# Fitting a nanobody to an R3H domain-containing protein

The surface this nanobody came to cover was a patch of loops and strands in the C-terminal part of an R3H domain-containing protein from Candidatus Woykebacteria. All structures and binding effects here were computed, not measured at the bench.

Target: MAAEKPNEKIEKEAQDLIAELIKMLGIEAKAQVTVSSELIKIDIDGQDLGLLIGRRGENIESLQLLLGLILNKKLSGDTWQPVLIDVGGWRKAQEESLRSLVERQVAKLSAGRGWVELPPMPPAQRRVVHVLVSEHKGLESESTGEEPNRFVVIKSVGKG

Starting nanobody: QVQLQESGGGSVQAGGSLKLSCAASGRTFSNYDMGWFRQAPGQDREFVATISARGVTLYADSVKGRFTISRDNAKNTGYLQMNSLKPEDTAVYYCAAITESGLLGPEDYEYWGQGTQVTVSS

This is the structural model for those sequences.
Amino acid sequence: MAAEKPNEKIEKEAQDLIAELIKMLGIEAKAQVTVSSELIKIDIDGQDLGLLIGRRGENIESLQLLLGLILNKKLSGDTWQPVLIDVGGWRKAQEESLRSLVERQVAKLSAGRGWVELPPMPPAQRRVVHVLVSEHKGLESESTGEEPNRFVVIKSVGKG
Amino acid sequence: QVQLQESGGGSVQAGGSLKLSCAASGRTFSNYDMGWFRQAPGQDREFVATISARGVTLYADSVKGRFTISRDNAKNTGYLQMNSLKPEDTAVYYCAAITESGLLGPEDYEYWGQGTQVTVSS
Repeated sequence: MAAEKPNEKIEKEAQDLIAELIKMLGIEAKAQVTVSSELIKIDIDGQDLGLLIGRRGENIESLQLLLGLILNKKLSGDTWQPVLIDVGGWRKAQEESLRSLVERQVAKLSAGRGWVELPPMPPAQRRVVHVLVSEHKGLESESTGEEPNRFVVIKSVGKG
Repeated sequence: QVQLQESGGGSVQAGGSLKLSCAASGRTFSNYDMGWFRQAPGQDREFVATISARGVTLYADSVKGRFTISRDNAKNTGYLQMNSLKPEDTAVYYCAAITESGLLGPEDYEYWGQGTQVTVSS
């Protein structure tokens, strides 16, 4: 007699799909799916998850796109719901690592350098860096160079 | 060890253009940041422009929009294109190099050329 909630239906479909993919990949992992009006989040924990992540996250980014396309085709709404996959807290750890890098480089600017150049990194990581730099007053950032050697430059805009 | 030699200086009327060159001797010019500095009589040597080994450029406010720094690593040469020259641009221009990025002070640069005179007459 209880009516099934719309989020519970798509949540189950997402759970079944990711569980099947985990089985086909032959990895020991479990997934937790959370569906909201803005986002379908899939948290994956287990062992030997490196294959799922790939080099610098390229596999997980591809999986997010693929699952997003599949799951959003099944949705009846007009609004795209992105899929975000987090594997063993990898995204949080990556963001924290990038934050530490940015803070170390920004400190060099305070010590009198006119700019700093960060190591080359993929577009997704460069986007995180730009957001982190925007949190600092008096700094600006720009991506430059060509892939795969494209990198972020951080400069002072003026005296604070 | 890097040795630097500037060329391209001279006299020009205000509004004119000059292109300075900085020829570097060394197998690893591509690993150096290069800078241009200038010194007018009675003044301290001042930063004009820099280009990093990876191509990042920075200009002093007084020359931004008028001067363009560039480099050709295959020829071990750096350039400073100076347009819309003004009498206050008159100075001896020095090329400088260092292996660390982000440094703007003349005291930070390790290698220096002999300088080339630029004179802008009204």

Numbering is sequential along each chain and follows no antibody scheme.

## Round 1: Leu103 to His

When Leu103 to His was modeled in CDR3, the complex was greatly stabilized. The starting nanobody had no reliable placement, whereas His103 rested against target Arg113. A polar ring plausibly suited arginine's flat guanidinium group better than leucine did. This became the working design.

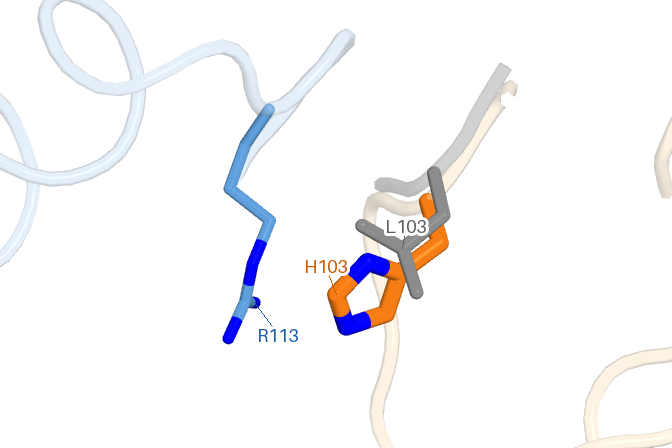
Leu103 to His, with the old side chain in gray, the new one in orange and target Arg113 in blue. Throughout, dashed lines are the polar contacts of just the one model drawn; the description keeps to bonds found in a majority of the models.

## Round 2: Leu104 to Ile

With Leu104 to Ile in CDR3, the predicted grip was about the same. Leucine lay against target Gly114 and Trp115. Isoleucine kept only Gly114, but binder Leu58 also reached that glycine, perhaps compensating. Leu104 stayed.

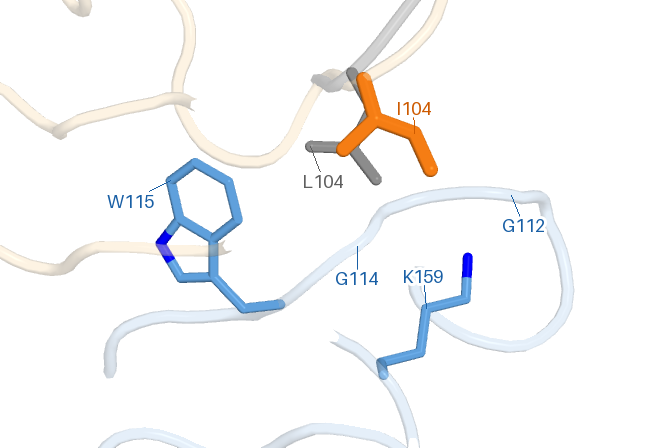
Leu104 to Ile beside target Gly114 and Trp115.

## Round 3: Gly102 to Trp

Once CDR3 carried Gly102 to Trp, predicted affinity fell sharply. Glycine had formed a backbone-to-backbone hydrogen bond with target Gly114, and the mutant could not be placed reliably. So close an approach probably left no room for an indole. Gly102 was kept.

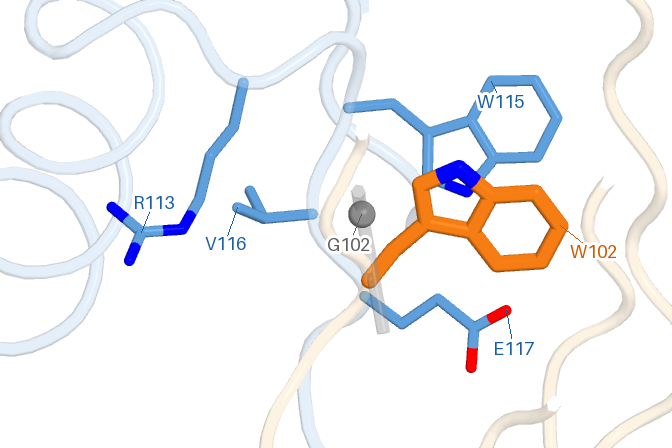
Gly102 to Trp near target Arg113, Trp115 and Glu117.

## Round 4: Ser52 to Ile

Modeling Ser52 to Ile in CDR2 destabilized the complex. Serine had touched target Trp115 and hydrogen-bonded to Glu117. Isoleucine, bulkier and lacking a hydroxyl, met target Ala93, Glu96 and Ser97 in a different pose, suggesting it fitted the original site poorly. Ser52 remained.

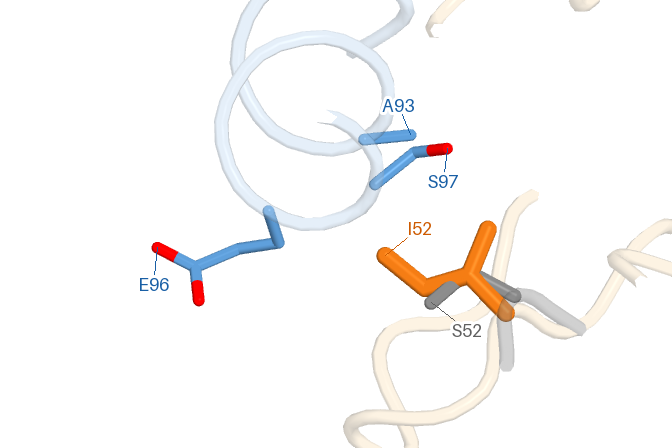
Ser52 to Ile, with the binders superimposed, near target Ala93, Glu96 and Ser97.

## Round 5: His103 to Leu and Leu104 to Val

With His103 to Leu and Leu104 to Val, the binder was predicted to grip worse. Position 103 now only grazed target Arg113 and Trp115, and 104 loosened from Gly114 and Trp115. New contacts from binder Thr57 to target Lys155 and binder Leu58 to target Gly114 did not compensate. Undoing round 1 probably contributed, and both mutations were dropped.

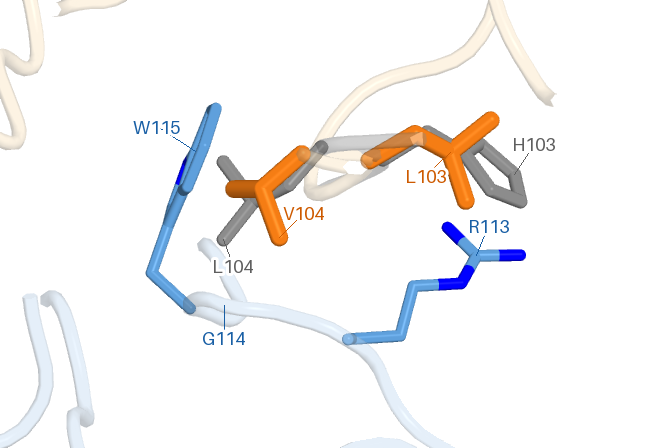
His103 to Leu and Leu104 to Val beside target Arg113, Gly114 and Trp115.

## Round 6: Leu104 to Arg

When the binder carried Leu104 to Arg, computed affinity fell. Arginine lost target Trp115 and only brushed Gly114. Binder Ser101 reached that tryptophan, but binder Glu100 stopped packing against target Arg113. A charged side chain seemed a poor substitute for nonpolar packing, and leucine stayed.

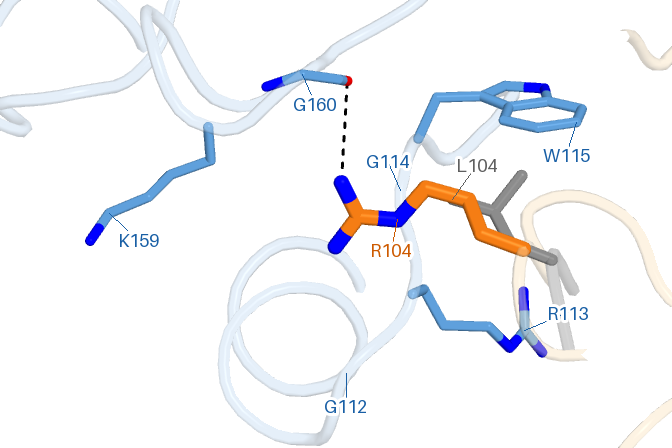
Leu104 to Arg near target Arg113, Gly114 and Trp115.

## Round 7: Ser52 to Asp and Ser101 to Asp

When Ser52 to Asp and Ser101 to Asp were modeled, the complex was strongly destabilized. No dependable pose remained to preserve Ser52's contacts or the backbone hydrogen bond between CDR3's Ser101 and target Arg113. Asp52 may have repelled target Glu117, though neither mutation was isolated. Both serines were retained.

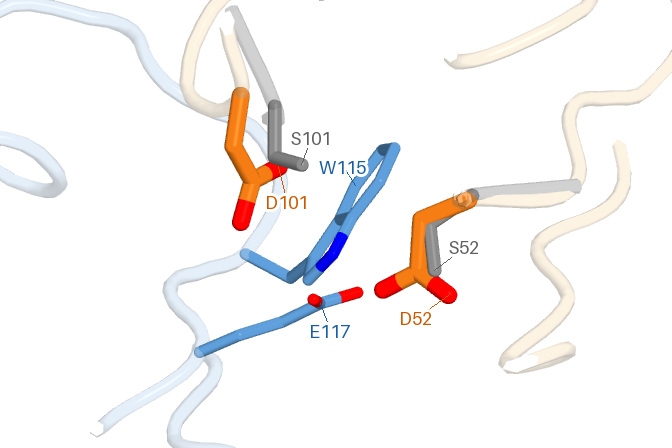
Ser52 to Asp and Ser101 to Asp, overlaid on the earlier pose, with target Trp115 and Glu117.

## Round 8: Arg54 to Leu and Ser101 to Trp

With Arg54 to Leu in CDR2 and Ser101 to Trp, the modeled grip weakened. Arginine had made a salt bridge to target Glu117, hydrogen-bonded to Leu118's backbone and leaned on Phe151. The binder shifted, putting both new residues against target Leu98, with Trp101 also meeting target Gln94 and Gln125 instead of Arg113. Blame could not be divided, and the pair was discarded.

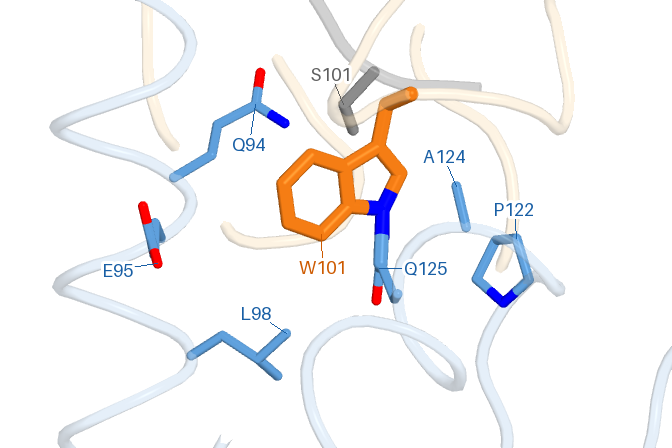
Ser101 to Trp, with the binders superimposed, near target Gln94, Leu98 and Gln125.

## Round 9: Glu100 to Ile

Once CDR3 carried Glu100 to Ile, expected affinity dropped. Glutamate had lain along target Arg113 and formed a salt bridge with it, while isoleucine hardly reached it. Losing the charge pair was the likely cost. Glu100 stayed.

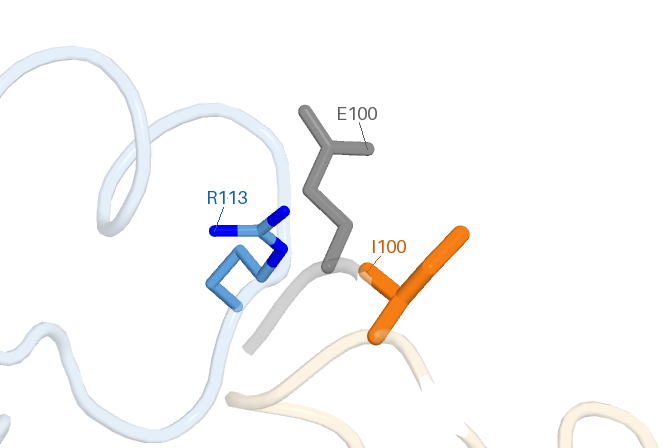
Glu100 to Ile beside target Arg113.

## Round 10: Thr50 to Val

Modeling Thr50 to Val in CDR2 stabilized the complex. Both residues sat against target Trp115, and binder Val56 lost its contact with that ring, so the contacts alone did not explain the gain. Swapping a hydroxyl for a methyl may have suited the nonpolar indole. Val50 joined the working design.

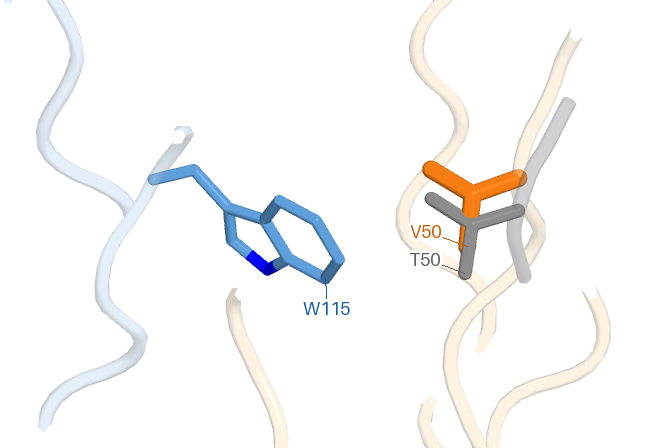
Thr50 to Val beside target Trp115.

## Round 11: Leu104 to Lys

With Leu104 to Lys, the binder was predicted to hold less well. Leucine's packing gave way to glancing contacts with target Gly114, Trp115 and Gly160, and binder Ser52 no longer pressed against the tryptophan. As with arginine, a long cationic chain appeared unsuitable. The mutation was dropped.

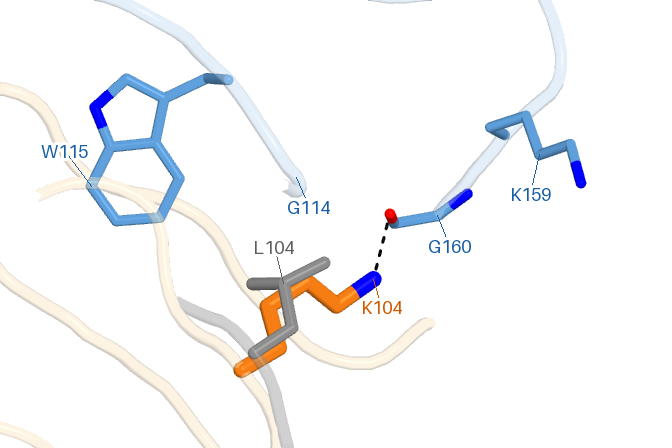
Leu104 to Lys near target Gly114, Trp115, Lys159 and Gly160.

## Round 12: Gly102 to Ile and Leu104 to Phe

When the binder carried Gly102 to Ile and Leu104 to Phe, predicted affinity plunged. Both original residues had contacted target Gly114, and the mutant found no convincing pose. Crowding at 102 would fit round 3, but phenylalanine's share was unknown. Neither was kept.

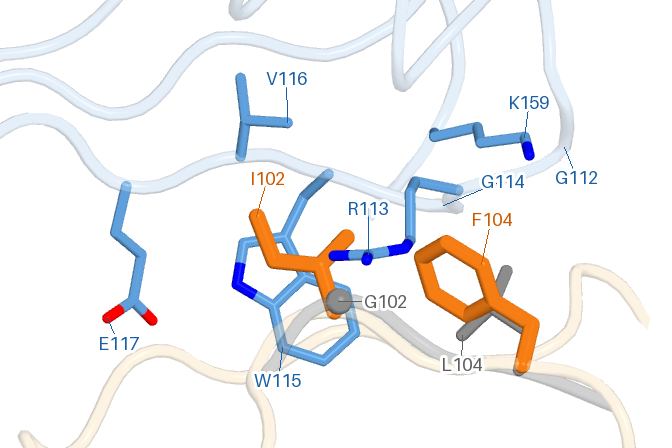
Gly102 to Ile and Leu104 to Phe, overlaid on the earlier pose, with target Arg113, Gly114 and Trp115.

## Round 13: Arg54 to Tyr

When Arg54 to Tyr was modeled, the complex was severely destabilized, and the binder's placement became uncertain. Tyrosine could in principle pack against target Phe151 but could not replace the salt bridge to Glu117, suggesting that arginine's charge and reach mattered. Arg54 remained.

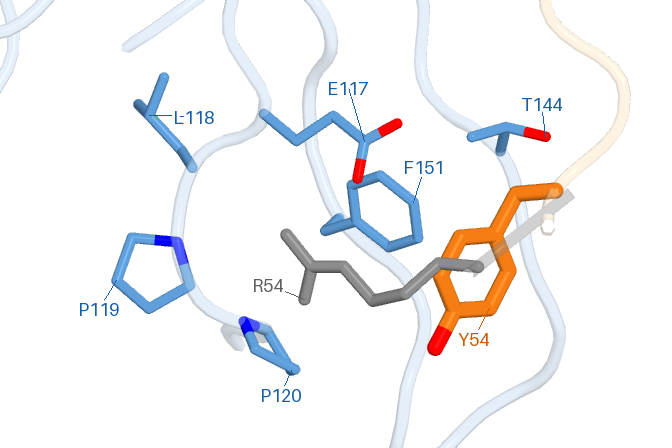
Arg54 to Tyr near target Glu117, Leu118 and Phe151.

## Round 14: Ser52 to Met and Glu100 to Asp

With Ser52 to Met and Glu100 to Asp, the computed grip was far worse, and no trustworthy pose emerged. Methionine lacked the hydroxyl for target Glu117, while aspartate offered less reach toward target Arg113. Either could have been responsible, and both were rejected.

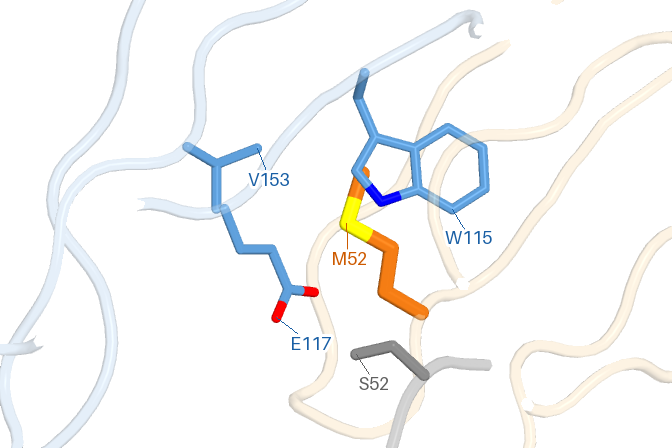
Ser52 to Met near target Trp115, Glu117 and Val153.

## Round 15: Ile98 to Thr and His103 to Leu

Once CDR3 carried Ile98 to Thr and His103 to Leu, predicted affinity declined. Position 98 made no lasting target contact either way. Leu103 still met target Arg113, but binder Glu100 lost its packing there. This fitted round 1's preference for histidine, although Thr98 could have acted indirectly. The working design was unchanged.

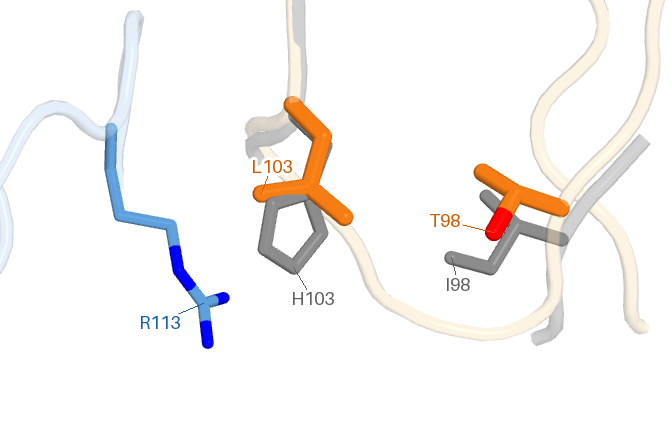
Ile98 to Thr and His103 to Leu with target Arg113.

## Round 16: Leu58 to Phe and Leu104 to Ile

Modeling Leu58 to Phe in CDR2 together with Leu104 to Ile stabilized the complex. Leu58 had touched only target Trp115, whereas the broader ring also covered Gly114, Lys159 and Gly160. Ile104 kept target Gly114 but gave up Trp115, which binder Val56 regained, and framework Asp61 formed a salt bridge with target Lys159. Since Ile104 alone had been neutral in round 2, Phe58 was the likelier cause, though it was never tried separately. Both entered the working design.

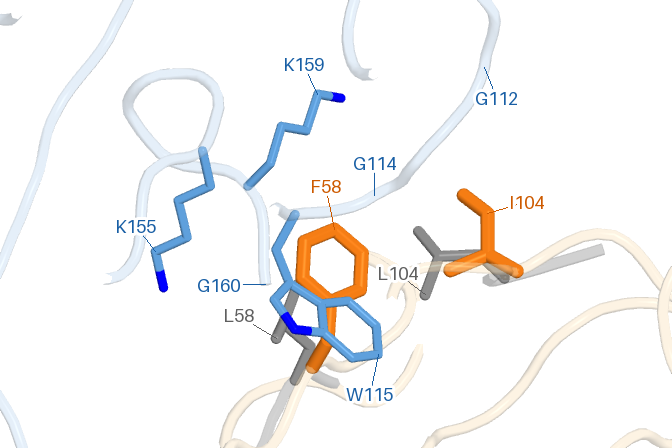
Leu58 to Phe and Leu104 to Ile near target Gly114, Trp115, Lys159 and Gly160.

## Round 17: Ser52 to Tyr

With Ser52 to Tyr, the predicted grip was much weaker, and the binder had no well-defined placement. Tyrosine kept a hydroxyl, but its ring was probably too large for serine's spot beside target Trp115 and Glu117. Ser52 stayed.

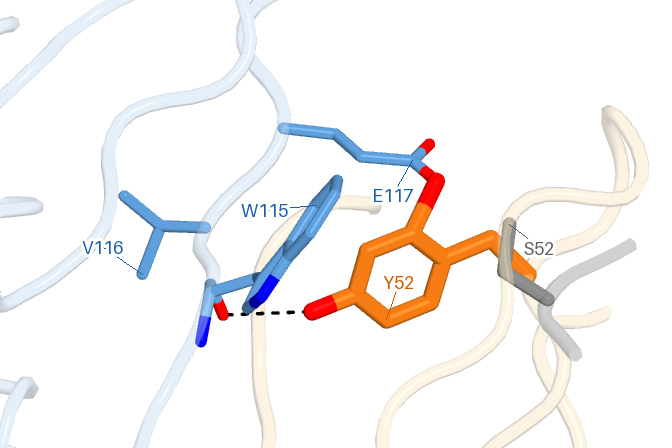
Ser52 to Tyr near target Trp115, Val116 and Glu117.

## The final design

The best design carried Thr50 to Val, Leu58 to Phe, Leu103 to His and Leu104 to Ile. It was predicted to bind far better than the start, with a confidently modeled interface.

Final nanobody: QVQLQESGGGSVQAGGSLKLSCAASGRTFSNYDMGWFRQAPGQDREFVAVISARGVTFYADSVKGRFTISRDNAKNTGYLQMNSLKPEDTAVYYCAAITESGHIGPEDYEYWGQGTQVTVSS

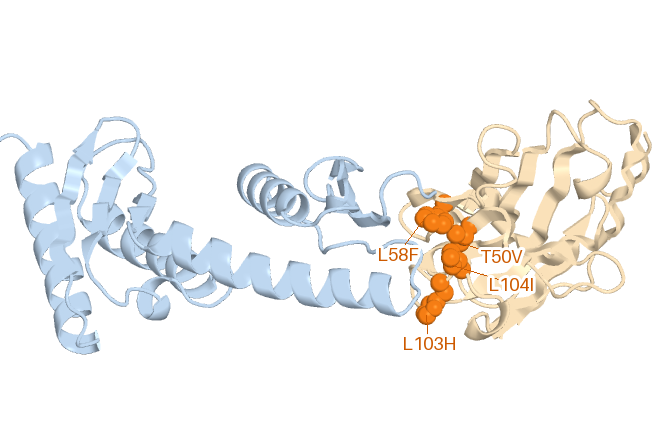
The final complex, with the target in pale blue, the binder in pale orange and the mutated side chains as orange spheres.

## What this target wanted from a binder

The predictions favored nonpolar packing around target Gly114 and Trp115, supplied by binder Val50, Val56, an aromatic Phe58 and leucine or isoleucine at 104. Complementary charges flanked that core: binder Arg54 paired with target Glu117, and binder Glu100 with target Arg113, which also hydrogen-bonded to binder Ser101 and His103. Binder Tyr59, Asp61 and Lys64 held the target's tail from Gly158 to Gly160.

The models also favored small residues where the chains came close, with serine at binder position 52 and glycine at 102, each making a hydrogen bond. They argued against bulk at either position, a positive charge at 104, leucine at 103, and giving up the salt bridges at 54 and 100.